# Fitting a nanobody to a response regulator

A phenylalanine on one helix of the target, a response regulator, is the landmark of this binding site. Beside it runs a hydrophobic strand, and acidic side chains dot the surrounding helices and loops. Every structure and binding verdict here comes from computation, not measurement.

Target sequence: MTRVMIVDDSEESRLLLKDFLLAHNHDVVGEASDGIEAIEKYYSIKPELIFLDLVMPNLDGLSVLKKIRSQDHSSKIIVITGNDDQNIFNECTKLGVLAFLIKPFNLNDVLDIIYFSNEITLMK

Starting nanobody: QLQLVESGGGLVQAGGSMRLSCAASRNINFYLVGWHRQAPGKQRELVAKIFVNLIAYADSVKGRFTISRDNTKNTVYLQMNSLKVEDTAVYYCAAARFSTGEEYWGQGTQVTVSS

Numbering is sequential along each chain, with no antibody scheme. Each design makes one replacement in the incumbent, the best binder so far.

## Around the target's aromatic residues

Is Asn29→Met a gain, a loss or no change? It is a predicted loss. In CDR1, the first binding loop, Asn29 rests against target Phe89. The methionine variant cannot be placed reliably, so its contacts offer no explanation.

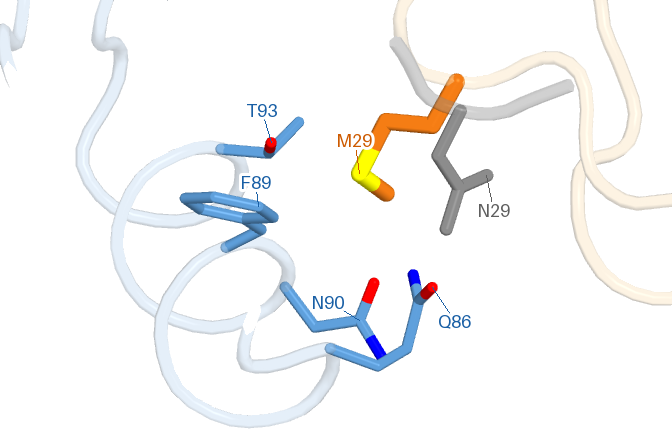
Asn29→Met, with the old side chain gray, the new one orange, and target Gln86, Phe89, Asn90 and Thr93 blue. Here and below, any dashes link polar atoms that lie close in one sampled model; the text follows the consensus of the predictions, so the two can differ.

Is Lys49→Phe beneficial, detrimental or neutral? Detrimental, the prediction says. Lys49 in CDR2 lies against the landmark, target Phe116. Pairing two rings is chemically plausible, but this variant has no dependable pose. A flexible, charged chain may suit the spot better, with target Glu119 nearby.

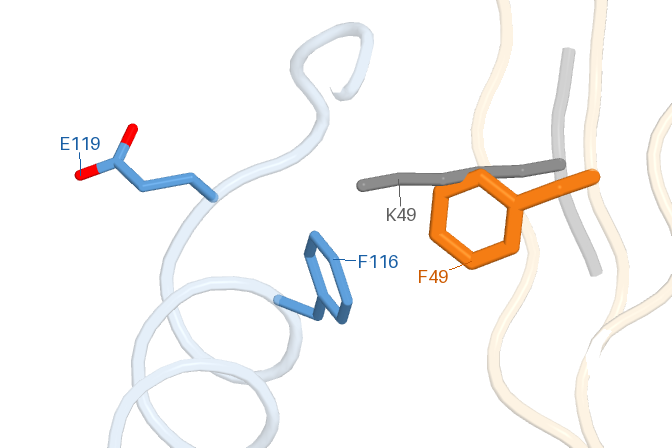
Lys49→Phe beside target Phe116 and Glu119.

Does the nanobody bind better with Phe98→Leu? No, it is predicted to bind far worse. Phe98 in CDR3 sits against target Asp109 and Ile113. Leucine is also hydrophobic, yet leaves the pose uncertain, suggesting that the ring's reach or flat shape matters.

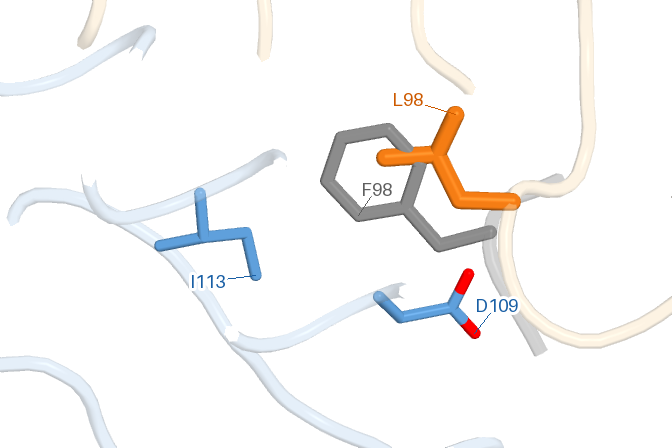
Phe98→Leu laid onto the earlier design's pose, with target Asp109 and Ile113.

## CDR2 along the strand and helix

Is the Tyr57→Ala design a worse binder than the incumbent? No, it is predicted to be equivalent. Tyr57 only grazes target Met123, and alanine makes no lasting contact, so the ring seems dispensable. Binder Val52 also loses touch with target Thr93. The replacement is not kept.

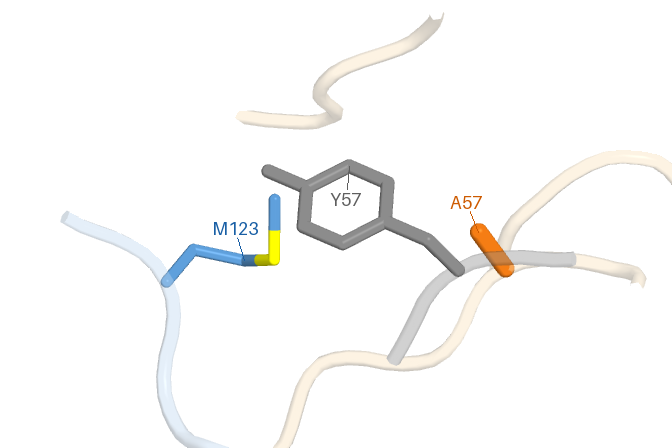
Tyr57→Ala near target Met123.

Does Phe51→Met bring a gain, a loss or no change? The computed result is a loss. Phe51 covers Ala99 on the target strand, whereas the methionine variant finds no reliable placement. A rigid ring may fill the space over that small residue better than a flexible chain.

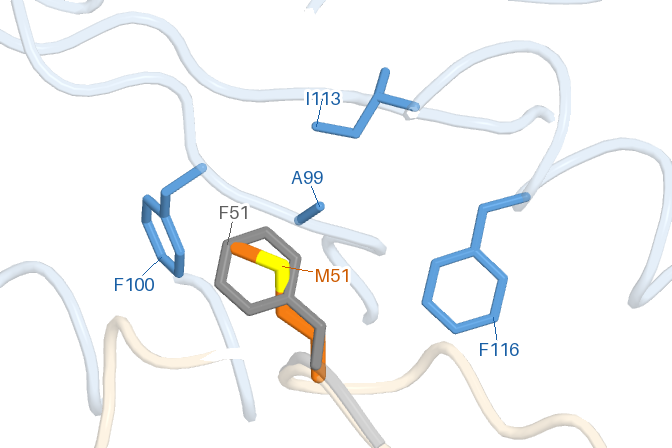
Phe51→Met among target Ala99, Phe100, Ile113 and Phe116.

Which describes Asn53→Leu: beneficial, detrimental or neutral? Its predicted effect is neutral. Asn53 hydrogen-bonds to the backbone of target Thr93 and Val97. Leucine trades those bonds for packing against target Gly96 and Val97, while keeping the packing and backbone pairing with target Leu98. Elsewhere, binder Phe51 reaches target Ile113 and binder Val52 leaves target Thr93. These exchanges may cancel, and the incumbent stays.

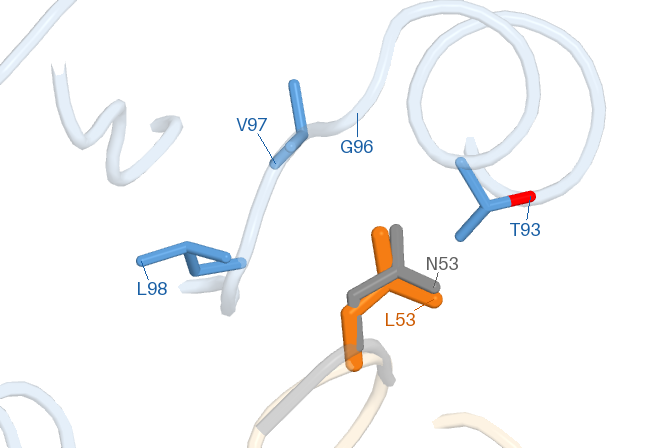
Asn53→Leu beside target Thr93, Gly96, Val97 and Leu98.

Does Asn53→Gln improve binding? No, modelled binding is about the same. The longer amide drops the hydrogen bonds to target Thr93 and Val97, and binder Val52 again leaves Thr93. Packing and backbone pairing with target Leu98 survive, and may matter more than the lost bonds. Asparagine stays.

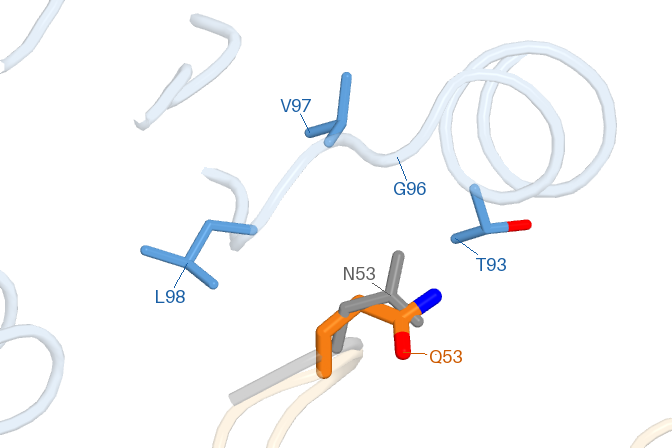
Asn53→Gln beside target Thr93, Gly96, Val97 and Leu98.

Is Ala56→Leu worse for binding than the incumbent? Yes, it is predicted to be far worse. Ala56 fits against target Phe116 and Glu119. With leucine no trustworthy pose emerges, perhaps because a branched side chain cannot fit where a methyl group meets the helix.

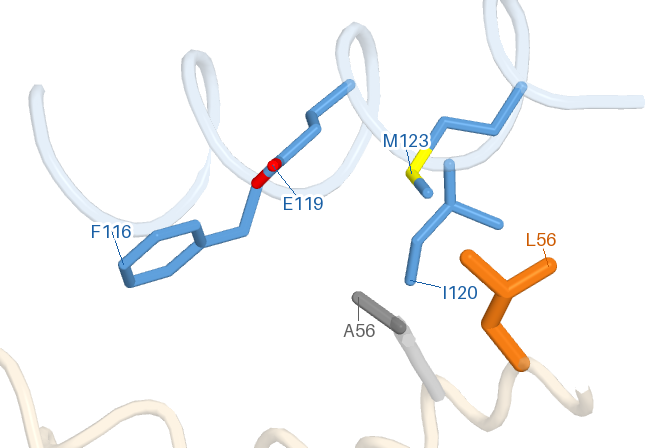
Ala56→Leu with target Phe116, Glu119, Ile120 and Met123.

Gain, loss or no change from Leu54→Met? A predicted gain, and this design becomes the incumbent. Leu54 touches target Leu98, Ala99, Phe116 and Ser117. Methionine gives up the Ala99 contact and a backbone hydrogen bond to Leu98, but reaches target Ile120, while binder Phe51 gains target Ile113 and Phe116. The unbranched chain probably lets CDR2 settle against the helix.

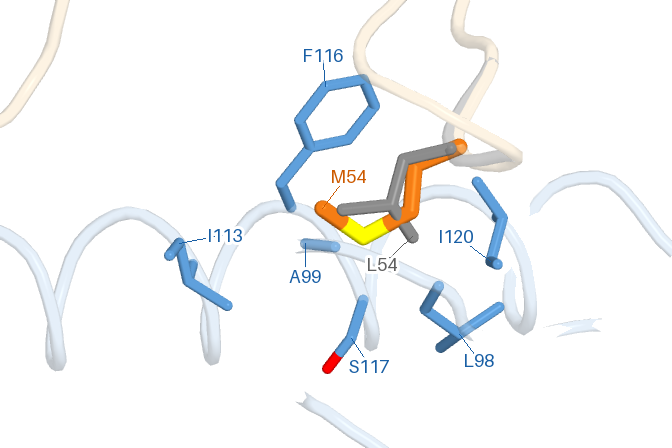
Leu54→Met among target Leu98, Ala99, Phe116, Ser117 and Ile120.

## The flanks of the site

Is Asn29→Trp helpful, harmful or neutral? It is computed to be harmful. In the incumbent, Asn29 hydrogen-bonds to target Gln86 and touches target Phe89. Tryptophan lies against both but lacks that bond. Binder Asn27 also loses its bond to Gln86, and binder Asn53 its packing against target Leu98. Together with the methionine result, this suggests that position 29 suits a small polar residue.

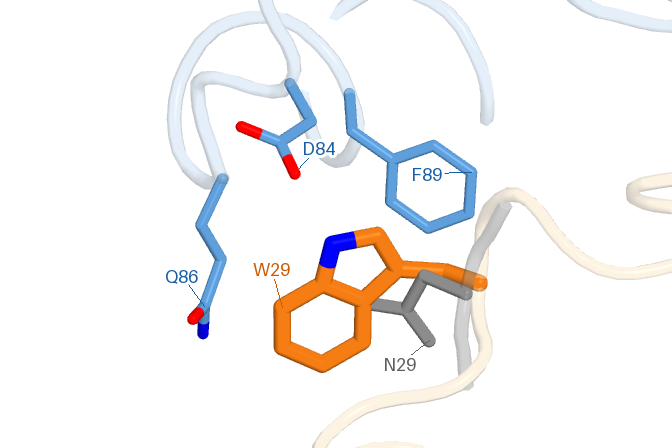
Asn29→Trp near target Asp84, Gln86 and Phe89.

Does the nanobody bind better with Ala96→Arg? Yes, predicted binding improves, and arginine is carried forward. Ala96 in CDR3 has no stable contact with the target. Arginine forms salt bridges with target Asp109 and Asp112, so its length and positive charge appear to suit this acidic patch. Binder Ile55 also gains backbone pairing with target Thr121.

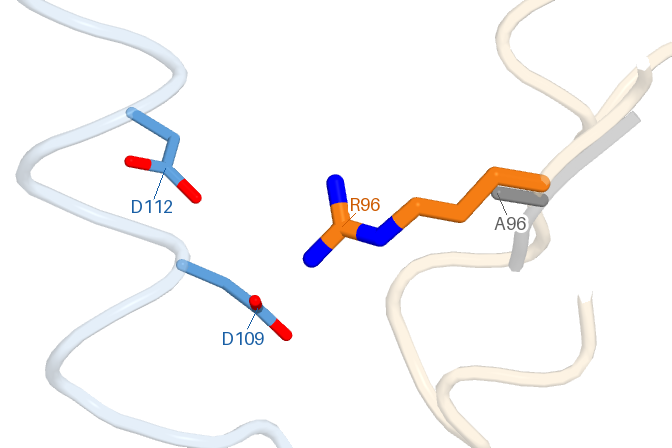
Ala96→Arg with target Asp109 and Asp112.

## The CDR2 turn

Does Val52→Ile bind worse than the incumbent? Yes, according to the prediction. Val52 nestles among target Phe89, Thr93, Leu98, Ala99 and Phe100. Isoleucine keeps these neighbours except Thr93 and adds none. Neutral designs also lose that contact, so crowding from the extra carbon is a likelier cause, though the contacts do not establish it.

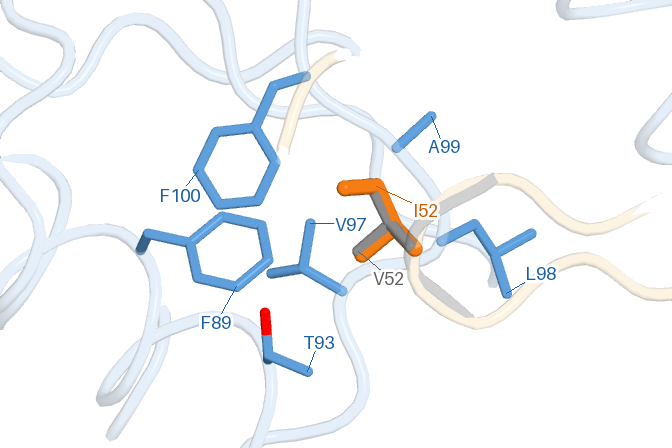
Val52→Ile among target Phe89, Thr93, Leu98, Ala99 and Phe100.

Is Asn53→Trp a gain, a loss or no change? It is a large predicted loss. Tryptophan keeps a hydrogen bond to the target's Thr93 backbone and leans on target Thr93 and Gly96, but loses the bond to target Val97 and both packing and pairing with target Leu98. Binder Phe51 leaves target Ile113, while binder Ser99 meets target Ile102. The bulky ring may lever the turn off the strand.

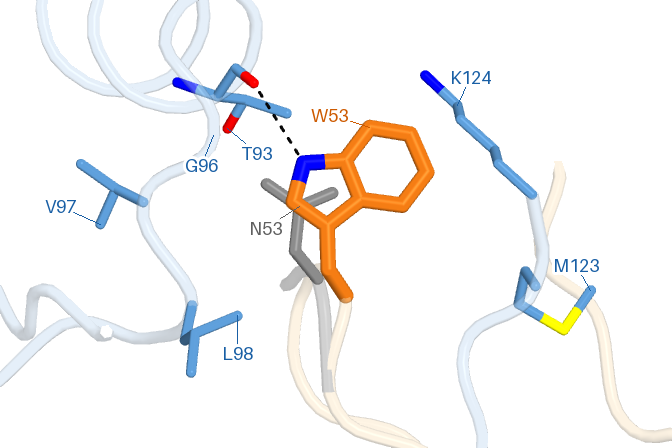
Asn53→Trp with target Thr93, Gly96, Val97 and Leu98.

## CDR3 and the acidic patch

Is Phe98→Tyr beneficial, detrimental or neutral? It is predicted to be beneficial and joins the incumbent. The ring keeps its contacts with target Asp109 and Ile113, and now also touches and hydrogen-bonds to target Asp112. The hydroxyl seems to give that carboxylate a partner without sacrificing aromatic packing.

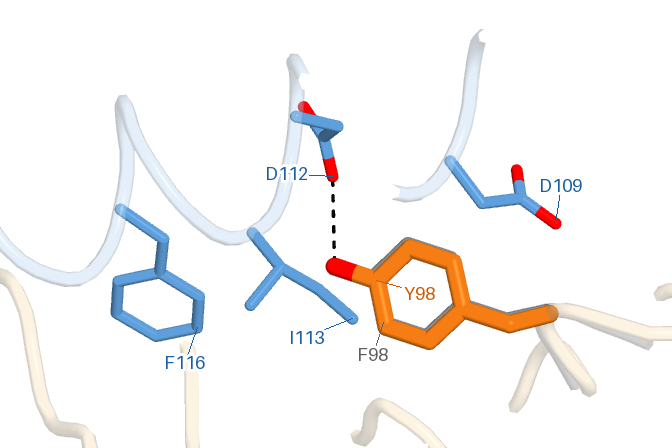
Phe98→Tyr beside target Asp109, Asp112, Ile113 and Phe116.

Does Tyr98→Arg make a better binder? No, a far worse one by prediction. Tyrosine's packing against target Asp109, Asp112 and Ile113 disappears. Arginine lies against target Tyr115 and Phe116 instead, with a backbone hydrogen bond to Asp112 but no salt bridge. Binder Asn29 also loses its bond to target Gln86. As with leucine, the missing ring may be decisive, even beside acidic residues.

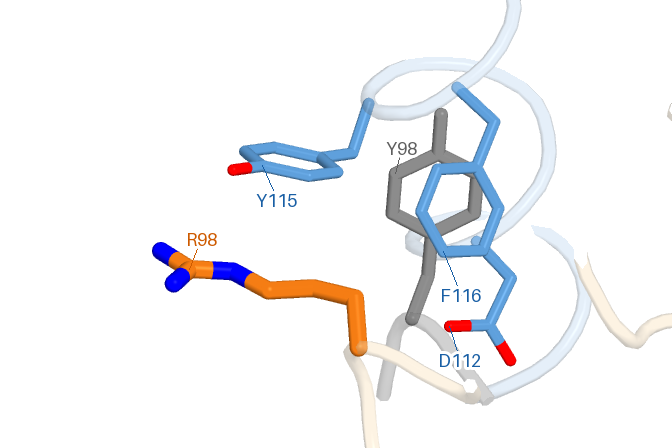
Tyr98→Arg, with the old binder laid onto the new pose, near target Asp112, Tyr115 and Phe116.

## Along the target's loops

Is the Asn53→His design worse than the incumbent? Yes, its modelled binding is weaker. Histidine retains the bonds to target Thr93 and Leu98 and adds packing against target Thr93 and Gly96, but loses the bond to target Val97. As with tryptophan, binder Phe51 leaves target Ile113 and binder Ser99 meets target Ile102. Since leucine and glutamine are tolerated in an earlier incumbent, a ring here may shift the binder unfavorably.

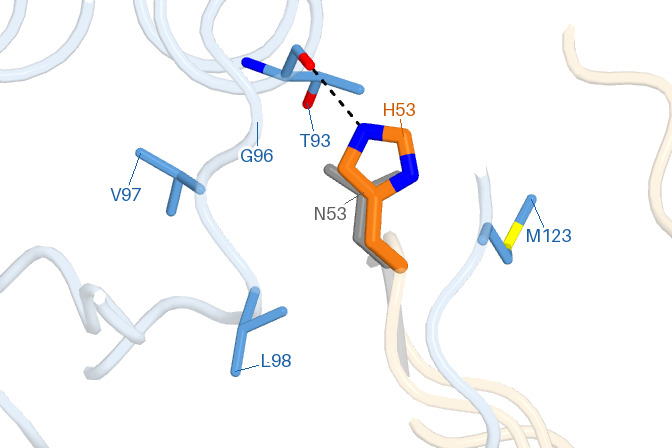
Asn53→His with target Thr93, Gly96, Val97 and Leu98.

Gain, loss or no change from Ile55→Val? Essentially no change is predicted, and isoleucine stays. Ile55 in CDR2 pairs its backbone with target Thr121, whereas valine touches target Met123 instead. Either branched side chain appears adequate at this edge.

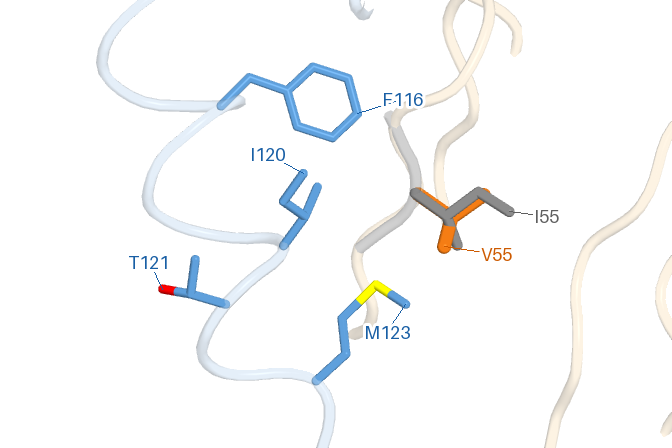
Ile55→Val near target Phe116, Ile120, Thr121 and Met123.

Does Phe30→Tyr count as beneficial, detrimental or neutral? It is computed to be neutral, so phenylalanine remains. Both rings reach from CDR1 to target Asp84, Phe89, Phe100 and Ile102. Tyrosine adds a hydrogen bond to the backbone of target Asp85, but binder Asn27 loses its bond to target Gln86, which may offset it.

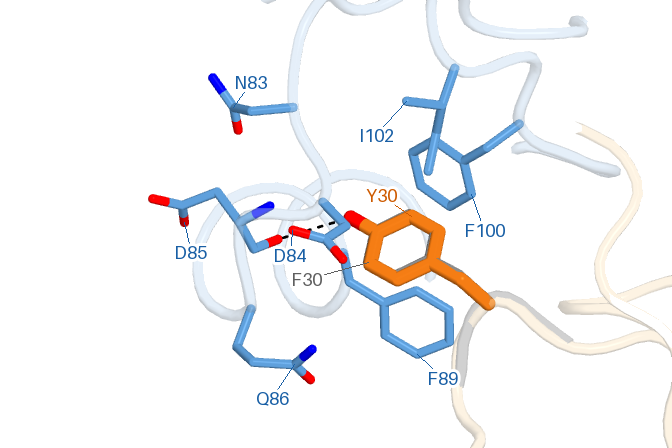
Phe30→Tyr among target Asp84, Asp85, Gln86, Phe89, Phe100 and Ile102.

## The whole interface

The best design combines Leu54→Met, Ala96→Arg and Phe98→Tyr, and is predicted to bind far better than the start, with a confidently modelled interface.

Its sequence: QLQLVESGGGLVQAGGSMRLSCAASRNINFYLVGWHRQAPGKQRELVAKIFVNMIAYADSVKGRFTISRDNTKNTVYLQMNSLKVEDTAVYYCAARRYSTGEEYWGQGTQVTVSS

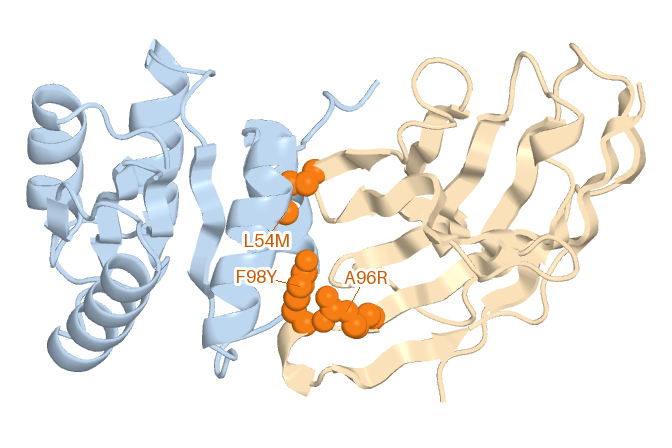
The final complex, with the target pale blue, the binder pale orange, and binder Met54, Arg96 and Tyr98 as orange spheres.

The predictions favor a closely fitted hydrophobic core. Binder Phe51 and Met54 span target Ala99 and Phe116, while binder Val52 and an aromatic ring at position 30 cover target Phe89 and Phe100. Binder position 53 does best with a ringless side chain and its backbone paired to target Leu98.

Around that core, they favor matched polar groups. In the final model, binder Arg96, Arg97 and Lys49 form salt bridges with target Asp112, Asp84 and Glu119, respectively. Binder Asn27 and Asn29 hydrogen-bond to target Gln86, and binder Tyr98 offers a ring to target Ile113 and a hydrogen bond to target Asp112.

On the binder, the predictions argue against extra bulk at 29, 52 and 56, against rings at 49 and 53, and against giving up the aromatic side chain at 51 or 98.